Engineer: The target is an HMA domain-containing protein from Pseudomonadota.

Target sequence: MTTSHVKVLIHVNDVLDEGTSRPLLTCLREVPGVTQVSFDPKQEHLIVVQYQPNTTSSKELLESVLKHGHQAQLIGL

Starting nanobody sequence: QVQLVESGGGLAKPGGSLRLSCVATGTISSINTMGWYRQAPGKDRELVAEISSRGSTKYADSVKGRFTISRDDAKNAVYLQMSDLKSEDTAVYYCNIRQFVREGGWLVLTDYWGQGTRVTVSS

Predicted complex (target, then binder):
């Protein structure tokens, strides 16, 4: 396994739709080491972030969401 | 599918100017960010400039005051005006766009890259 890409789910307390998720996806994509961000409108609280764990961490990603003004938690599996 | 067509690269003398252009074609939906990156031989690709959909810009320190990025959303184009060129600016310049797409019902923010255009600044 060369470069590992891992995924984390971030649970945002607010209900999101495509419009309200866009600023969060943009914010997260700007974190160095993030390679993809996505949102399923049918899962109104969940943002999926794919990242390189040697460059960033799930804690840094969560902090980015919190600084953006949302209450949120990592889905800790 | 998205294609990025870059133009405007070439040879310049120190102190000269070049204008890079990049036009995105294909399945274009909602472009979030457009930008230019560069890679000199033996070095990692680095950000040169980027511009958001709201017009906010970001520049590498090494090019501030010399390079200007702009975008034309009607043409899905991004431009880099390079002035006061230096030998250190010699590199392959890559166009980048980042857009929202729908994949299987998901909203995904995806990057697309051009093939690069060479800029050579020689005395």

Analyst: All structures and binding effects discussed here are computed predictions, not measurements.

Engineer: Does binding rise after the binder edits T33Y, R98W and F100E?

Analyst: Yes, predicted binding rises sharply. In CDR3, the binder's R98 sits against the target's R29, positive beside positive, whereas W98 lies against target R29, V34 and T35. E100 trades phenylalanine's contacts with target R22 and L25 for a salt bridge to R22. In CDR1, where T33 has no lasting contact, Y33 hydrogen-bonds to target T26 and rests against R29.

Binder E50 and K58 gain salt bridges to target R29 and E30, respectively, and binder W106 gains a hydrogen bond to target D40, while binder N32, L107 and L109 give up some contacts. Better charge matching probably helps, though no edit can be credited alone. This becomes the running best.

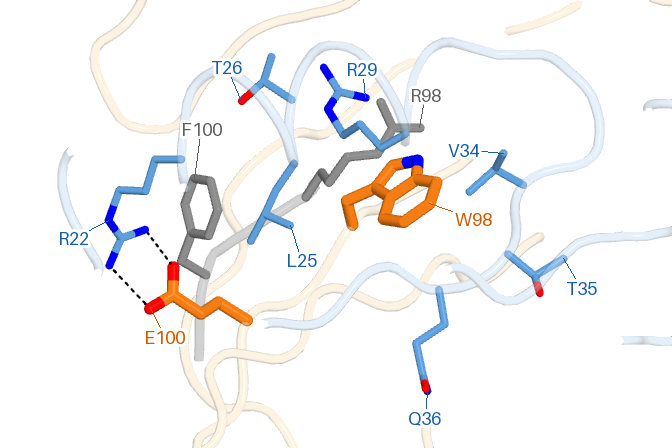
Binder edits R98W and F100E near target R22, R29, V34 and T35, with old side chains gray, new ones orange and target residues blue. Throughout, dashed lines are the polar contacts of just the one model drawn; some don't hold up in repeat predictions, and the text doesn't count them.

Engineer: Would it be true to say that W98D with V108I impairs recognition of the target?

Analyst: True, predicted recognition is badly impaired, and the variant has no reliable placement. Aspartate could complement target R29 in charge, but lacks tryptophan's broad surface. Isoleucine also adds bulk where binder V108 meets target Q36 and S38, so either edit may be responsible.

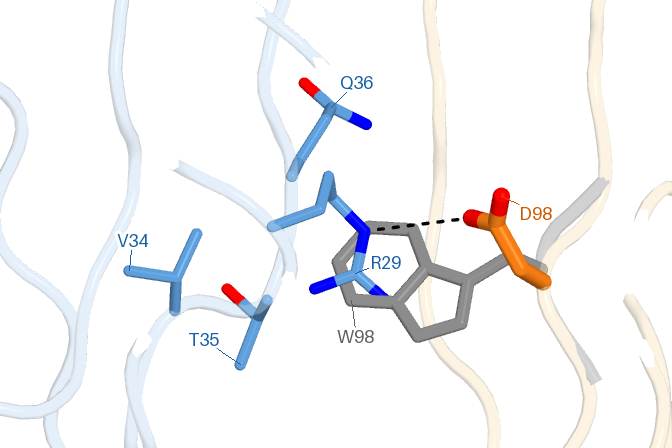
Binder edit W98D beside target R29, V34, T35 and Q36.

Engineer: Is binding enhanced by the E100Q, R102L and L107I variant?

Analyst: No, it is predicted to be greatly diminished, with no dependable bound arrangement. In the running best, binder E100 and R102 form salt bridges with R22 and E18 on the target's helix. Neutral replacements cannot keep those pairs, which plausibly hurts, though reshaping binder L107 may contribute.

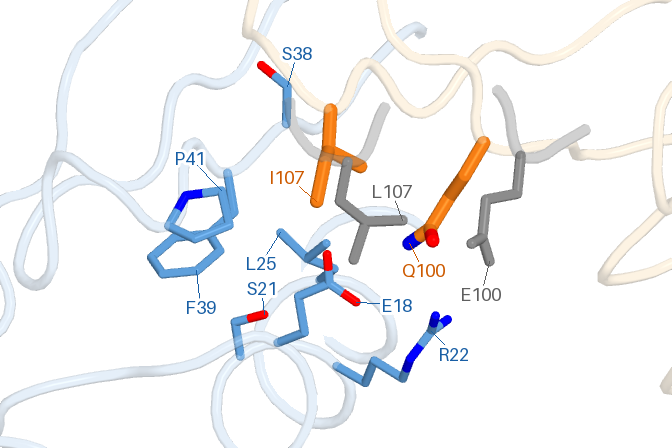
Binder edits L107I and E100Q laid onto the earlier pose, near target E18, R22, L25 and F39.

Engineer: If we swap in L107R alone, does the binder hold on any differently?

Analyst: Yes, it is expected to lose much of its hold, and its position becomes uncertain. Binder L107 nestles against target R22 and L25 while its backbone hydrogen-bonds to that of F39. Arginine would put a positive charge beside another arginine and a hydrophobic leucine, probably a poor match for both.

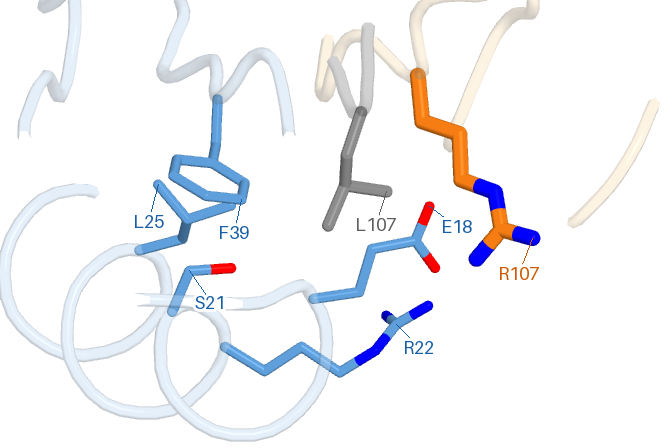
Binder edit L107R laid onto the earlier pose, near target R22, L25 and F39.

Engineer: Does L109P give better affinity than the running best has?

Analyst: No, far poorer predicted affinity, without a trustworthy complex. Binder L109 touches target L25 and V37 and shares a backbone hydrogen bond with V37, which lies in a strand. Proline has no amide hydrogen and restricts the backbone, so it likely spoils that pairing.

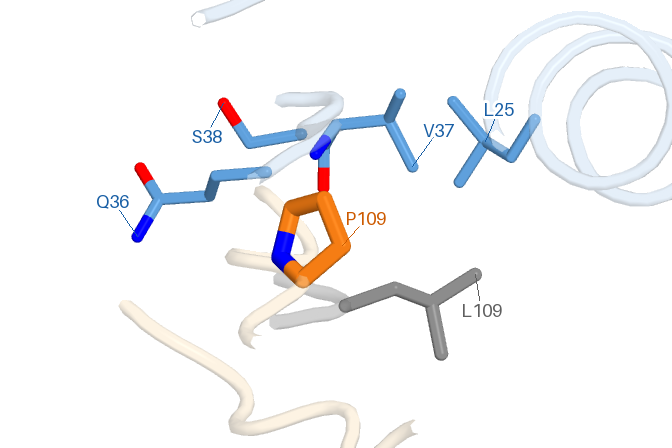
Binder edit L109P laid onto the earlier pose, near target L25, Q36, V37 and S38.

Engineer: Would W98E, E100L and V108T together disrupt binding?

Analyst: Yes, modelled binding is severely disrupted, and no clear placement emerges. The binder gives up its ring against target R29 and its charge opposite target R22, and presents a more polar side chain to target Q36 and S38. Any of these could matter.

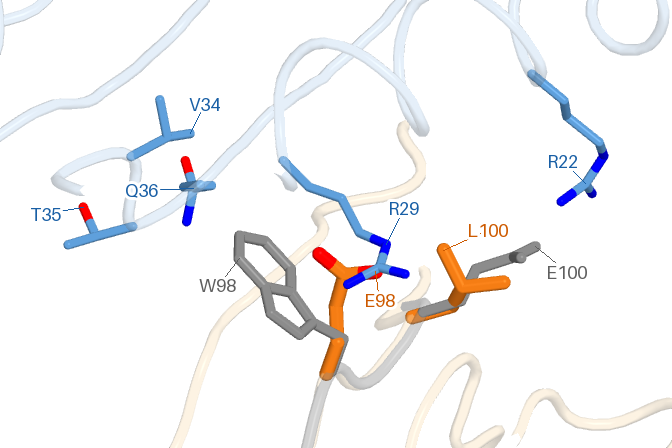
Binder edits W98E and E100L laid onto the earlier pose, near target R22, R29, V34 and T35.

Engineer: Tell me whether binding rises after V108G and L109W.

Analyst: No, it is predicted to fall steeply, leaving the new contacts unresolved. Glycine removes the side chain facing target Q36 and S38 and may loosen the backbone. Tryptophan may be too large for leucine's place against target L25 and V37.

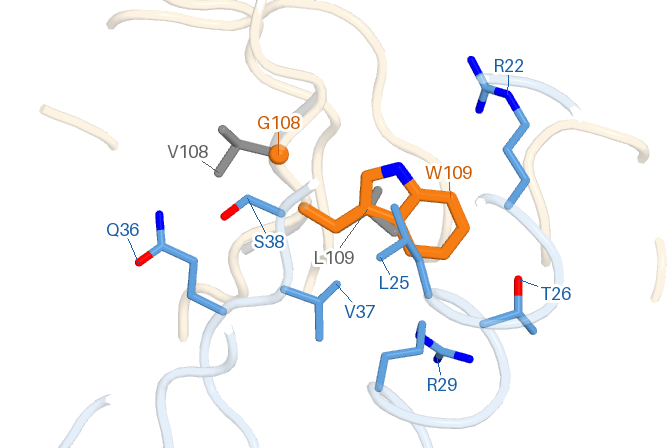
Binder edits L109W and V108G near target L25, Q36, V37 and S38.

Engineer: True or false: E50G with V108S would impair recognition?

Analyst: True, computed recognition is much weaker, with no settled binding geometry. Binder E50, in CDR2, forms a salt bridge with target R29 but also sits near the like-charged target E30. Glycine removes both attraction and repulsion, while serine offers target Q36 and S38 less nonpolar surface than valine. Their effects cannot be separated here.

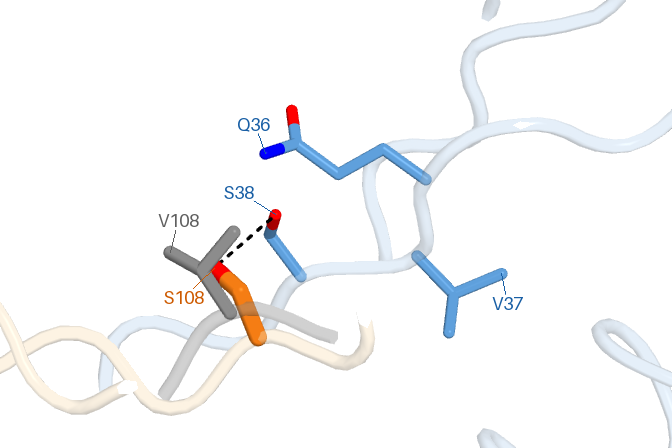
Binder edit V108S beside target Q36, V37 and S38.

Engineer: Is binding enhanced by the Y33E and W98Q variant?

Analyst: No, predicted binding is heavily diminished, and the binder cannot be placed reliably. Both original rings lie against target R29, and the tyrosine hydrogen-bonds to target T26. This suggests that aromatic surface around that arginine is worth more than another potential charge partner.

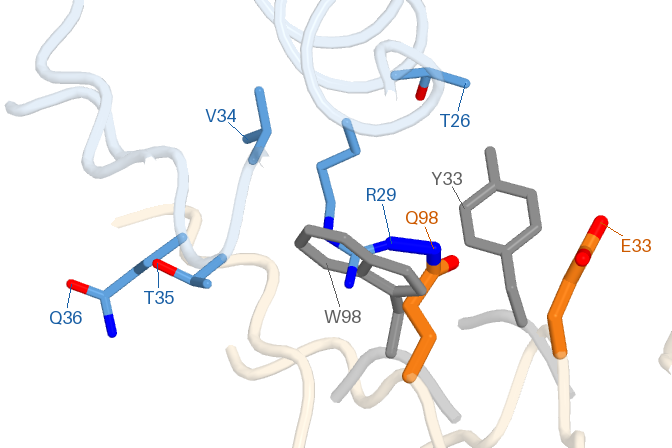
Binder edits W98Q and Y33E near target T26, R29, V34 and T35.

Engineer: With G105L and L109V swapped in, does the binder's hold change?

Analyst: Yes, its modelled hold is far weaker, with no convincing bound structure. Binder G105 only grazes target F39 and P41, and leucine there might crowd them or alter the loop. Valine, shorter than binder L109, might struggle to reach target L25.

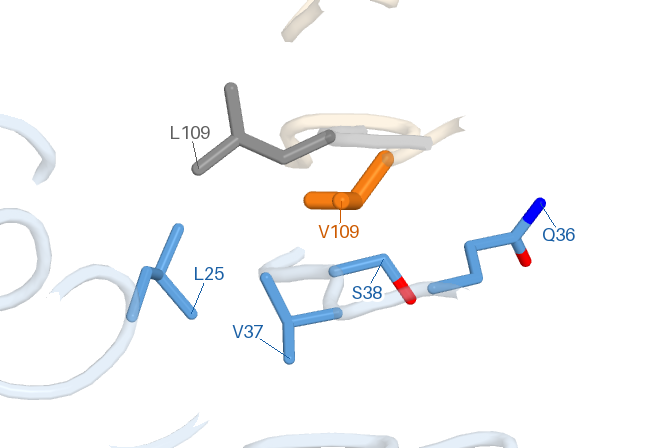
Binder edit L109V laid onto the earlier pose, near target L25 and V37.

Engineer: Do L107P, L109Y and T110N give better affinity than the running best?

Analyst: No, expected affinity is much poorer, and the new geometry is uncertain. Binder L107 and L109 make backbone hydrogen bonds with target F39 and V37, and binder T110 hydrogen-bonds to target Q36. A proline, a bulky ring and a different polar group could each disturb this stretch.

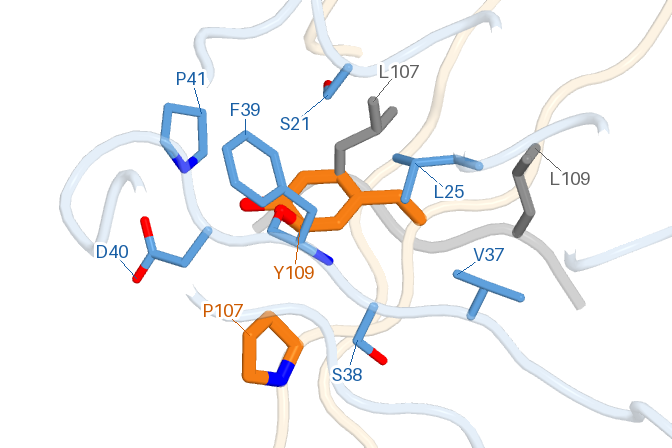
Binder edits L109Y and L107P near target L25, V37, S38 and F39.

Engineer: Would D111S disrupt binding?

Analyst: No, it enhances predicted binding. Aspartate and serine at this CDR3 position both lie against target T35 and make a backbone hydrogen bond with it, while binder Y33 loses its hydrogen bond to target T26. The contacts therefore don't explain the gain. D111S joins the running best.

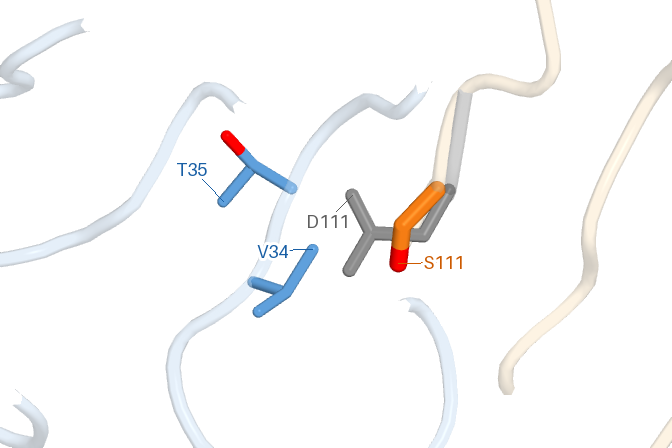
Binder edit D111S beside target V34 and T35.

Engineer: Does binding rise after L107I and L109F?

Analyst: No, computed binding falls, although both backbone hydrogen bonds survive. Binder I107 still touches target L25 but exchanges R22 for E18. Binder F109 also keeps target L25, yet no longer packs against V37. Side-chain shape seems to matter here, beyond being hydrophobic.

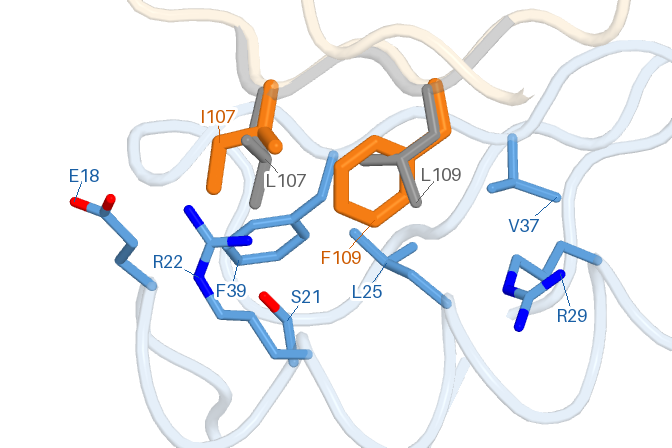
Binder edits L107I and L109F near target E18, R22, L25 and V37.

Engineer: Is it true that L109P would impair recognition with serine now at binder position 111?

Analyst: True, predicted recognition is again severely impaired, with no credible placement. Binder L109 still pairs with the backbone of target V37 in the running best, so proline presumably causes the same problem as before.

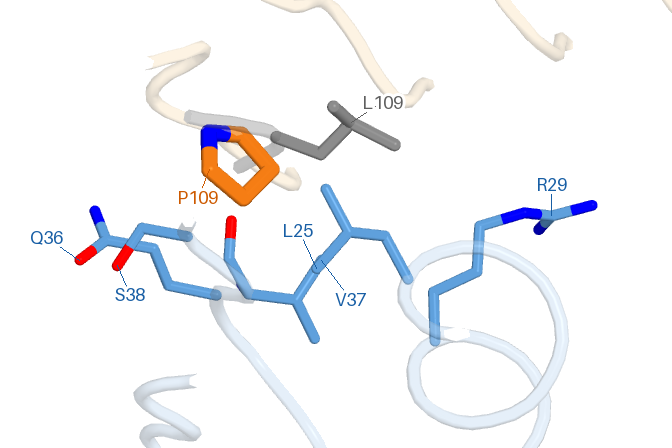
Binder edit L109P laid onto the earlier pose, near target L25, R29 and V37.

Engineer: Is binding enhanced by the N32P and G104R variant?

Analyst: Yes, it is predicted to be enhanced. Binder N32, in CDR1, only brushes target R22, and P32 makes no persistent contact. Neither glycine nor arginine at CDR3 position 104 engages the target consistently, so direct contacts leave the improvement unexplained. Both edits enter the running best.

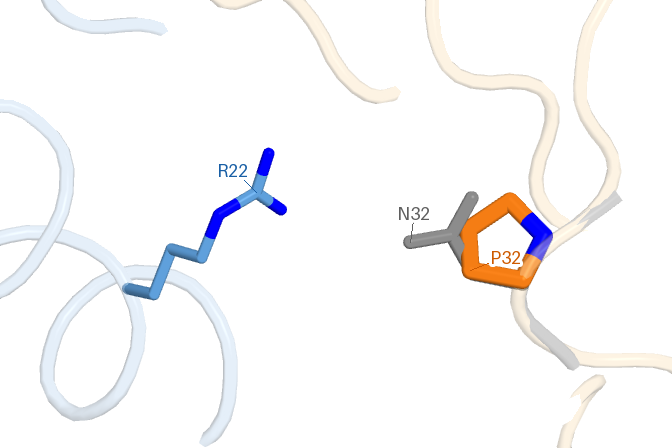
Binder edit N32P near target R22.

Engineer: If we swap in W98R and R104G, does the binder hold on any differently?

Analyst: Yes, it loses much of its predicted hold. Binder R98 again puts a positive charge against target R29 and lacks tryptophan's contacts with V34 and T35. Target R29 loses its contact with binder Y33 and its salt bridge to E50, meeting binder Q99, L109 and S111 instead. That rearrangement points toward W98R, but R104G may contribute despite staying clear of the target.

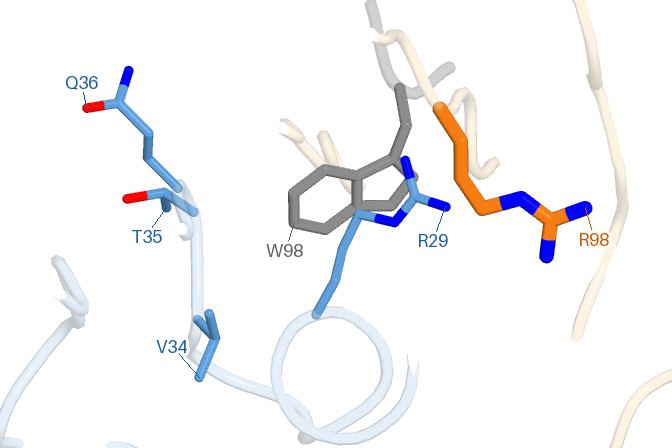
Binder edit W98R beside target R29, V34 and T35.

Engineer: Do L107H, V108A and T110Q give better affinity than the running best?

Analyst: No, modelled affinity is far poorer. Binder H107 keeps the backbone bond to target F39 but loses R22 and L25, and binder A108 keeps target S38 but loses Q36. Binder Q110 retains the hydrogen bond to target Q36 and adds packing there, apparently too little to compensate.

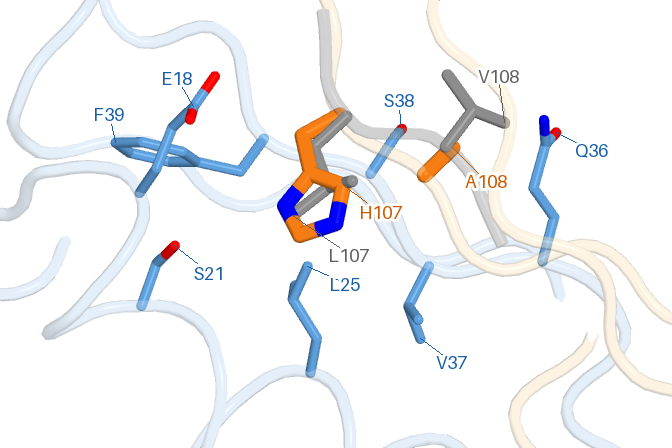
Binder edits L107H and V108A near target L25, Q36, S38 and F39.

Engineer: Would W98Y with L107G disrupt binding?

Analyst: Yes, predicted binding is strongly disrupted, and the complex is poorly defined. Glycine removes the side chain resting against target R22 and L25, while tyrosine offers target R29 a smaller ring. Whether tyrosine alone would serve remains open.

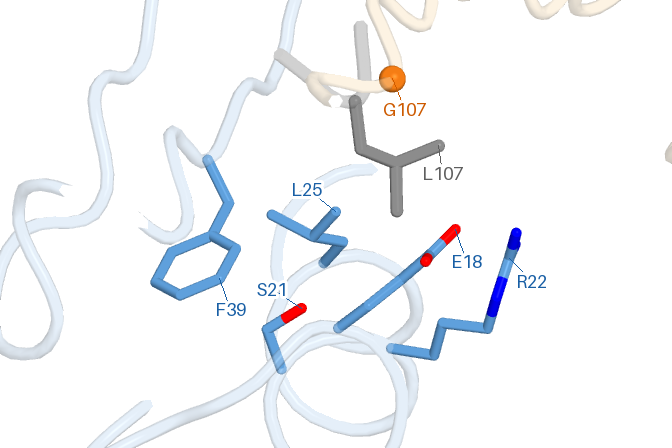
Binder edit L107G laid onto the earlier pose, near target R22, L25 and F39.

Engineer: Which design is best overall?

Analyst: The one carrying N32P, T33Y, R98W, F100E, G104R and D111S. It is predicted to bind far better than the start, with a confidently modelled interface that includes the hydrogen bond from binder Y33 to target T26.

Final sequence: QVQLVESGGGLAKPGGSLRLSCVATGTISSIPYMGWYRQAPGKDRELVAEISSRGSTKYADSVKGRFTISRDDAKNAVYLQMSDLKSEDTAVYYCNIWQEVRERGWLVLTSYWGQGTRVTVSS

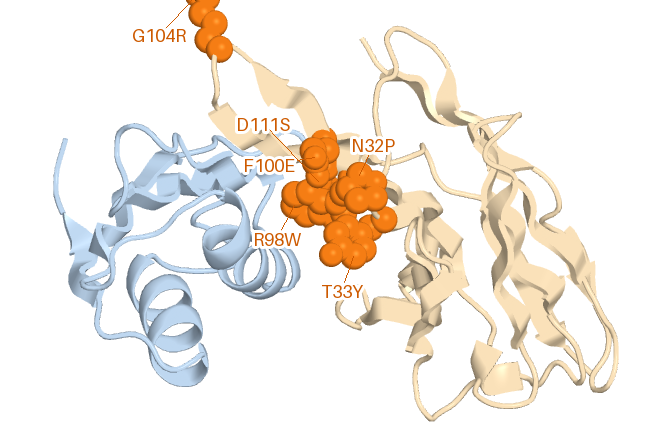
The final complex, with the target pale blue, the binder pale orange and side chains that differ from the start as orange spheres.

Engineer: What does this target want from a binder?

Analyst: The predictions favor a CDR3 running along the target's strand, with binder positions 107, 109 and 111 making backbone hydrogen bonds to target F39, V37 and T35. On the binder, they favor leucine at 107 and 109, valine at 108 and serine over aspartate at 111, with W106 and T110 adding contacts to target D40 and Q36.

Along the helix, they favor surrounding target R29 with the binder's aromatic Y33 and W98 and acidic E50, and pairing binder E100, R102 and K58 with the oppositely charged target R22, E18 and E30. Binder P32 and R104 are favored together, without an evident contact to explain it.

They disfavor proline in the paired stretch, arginine at binder 98 or 107, and shrinking or enlarging the leucines. Only L107R, L109P and D111S appear in isolation, so the other preferences are inferred from combined edits and modelled contacts.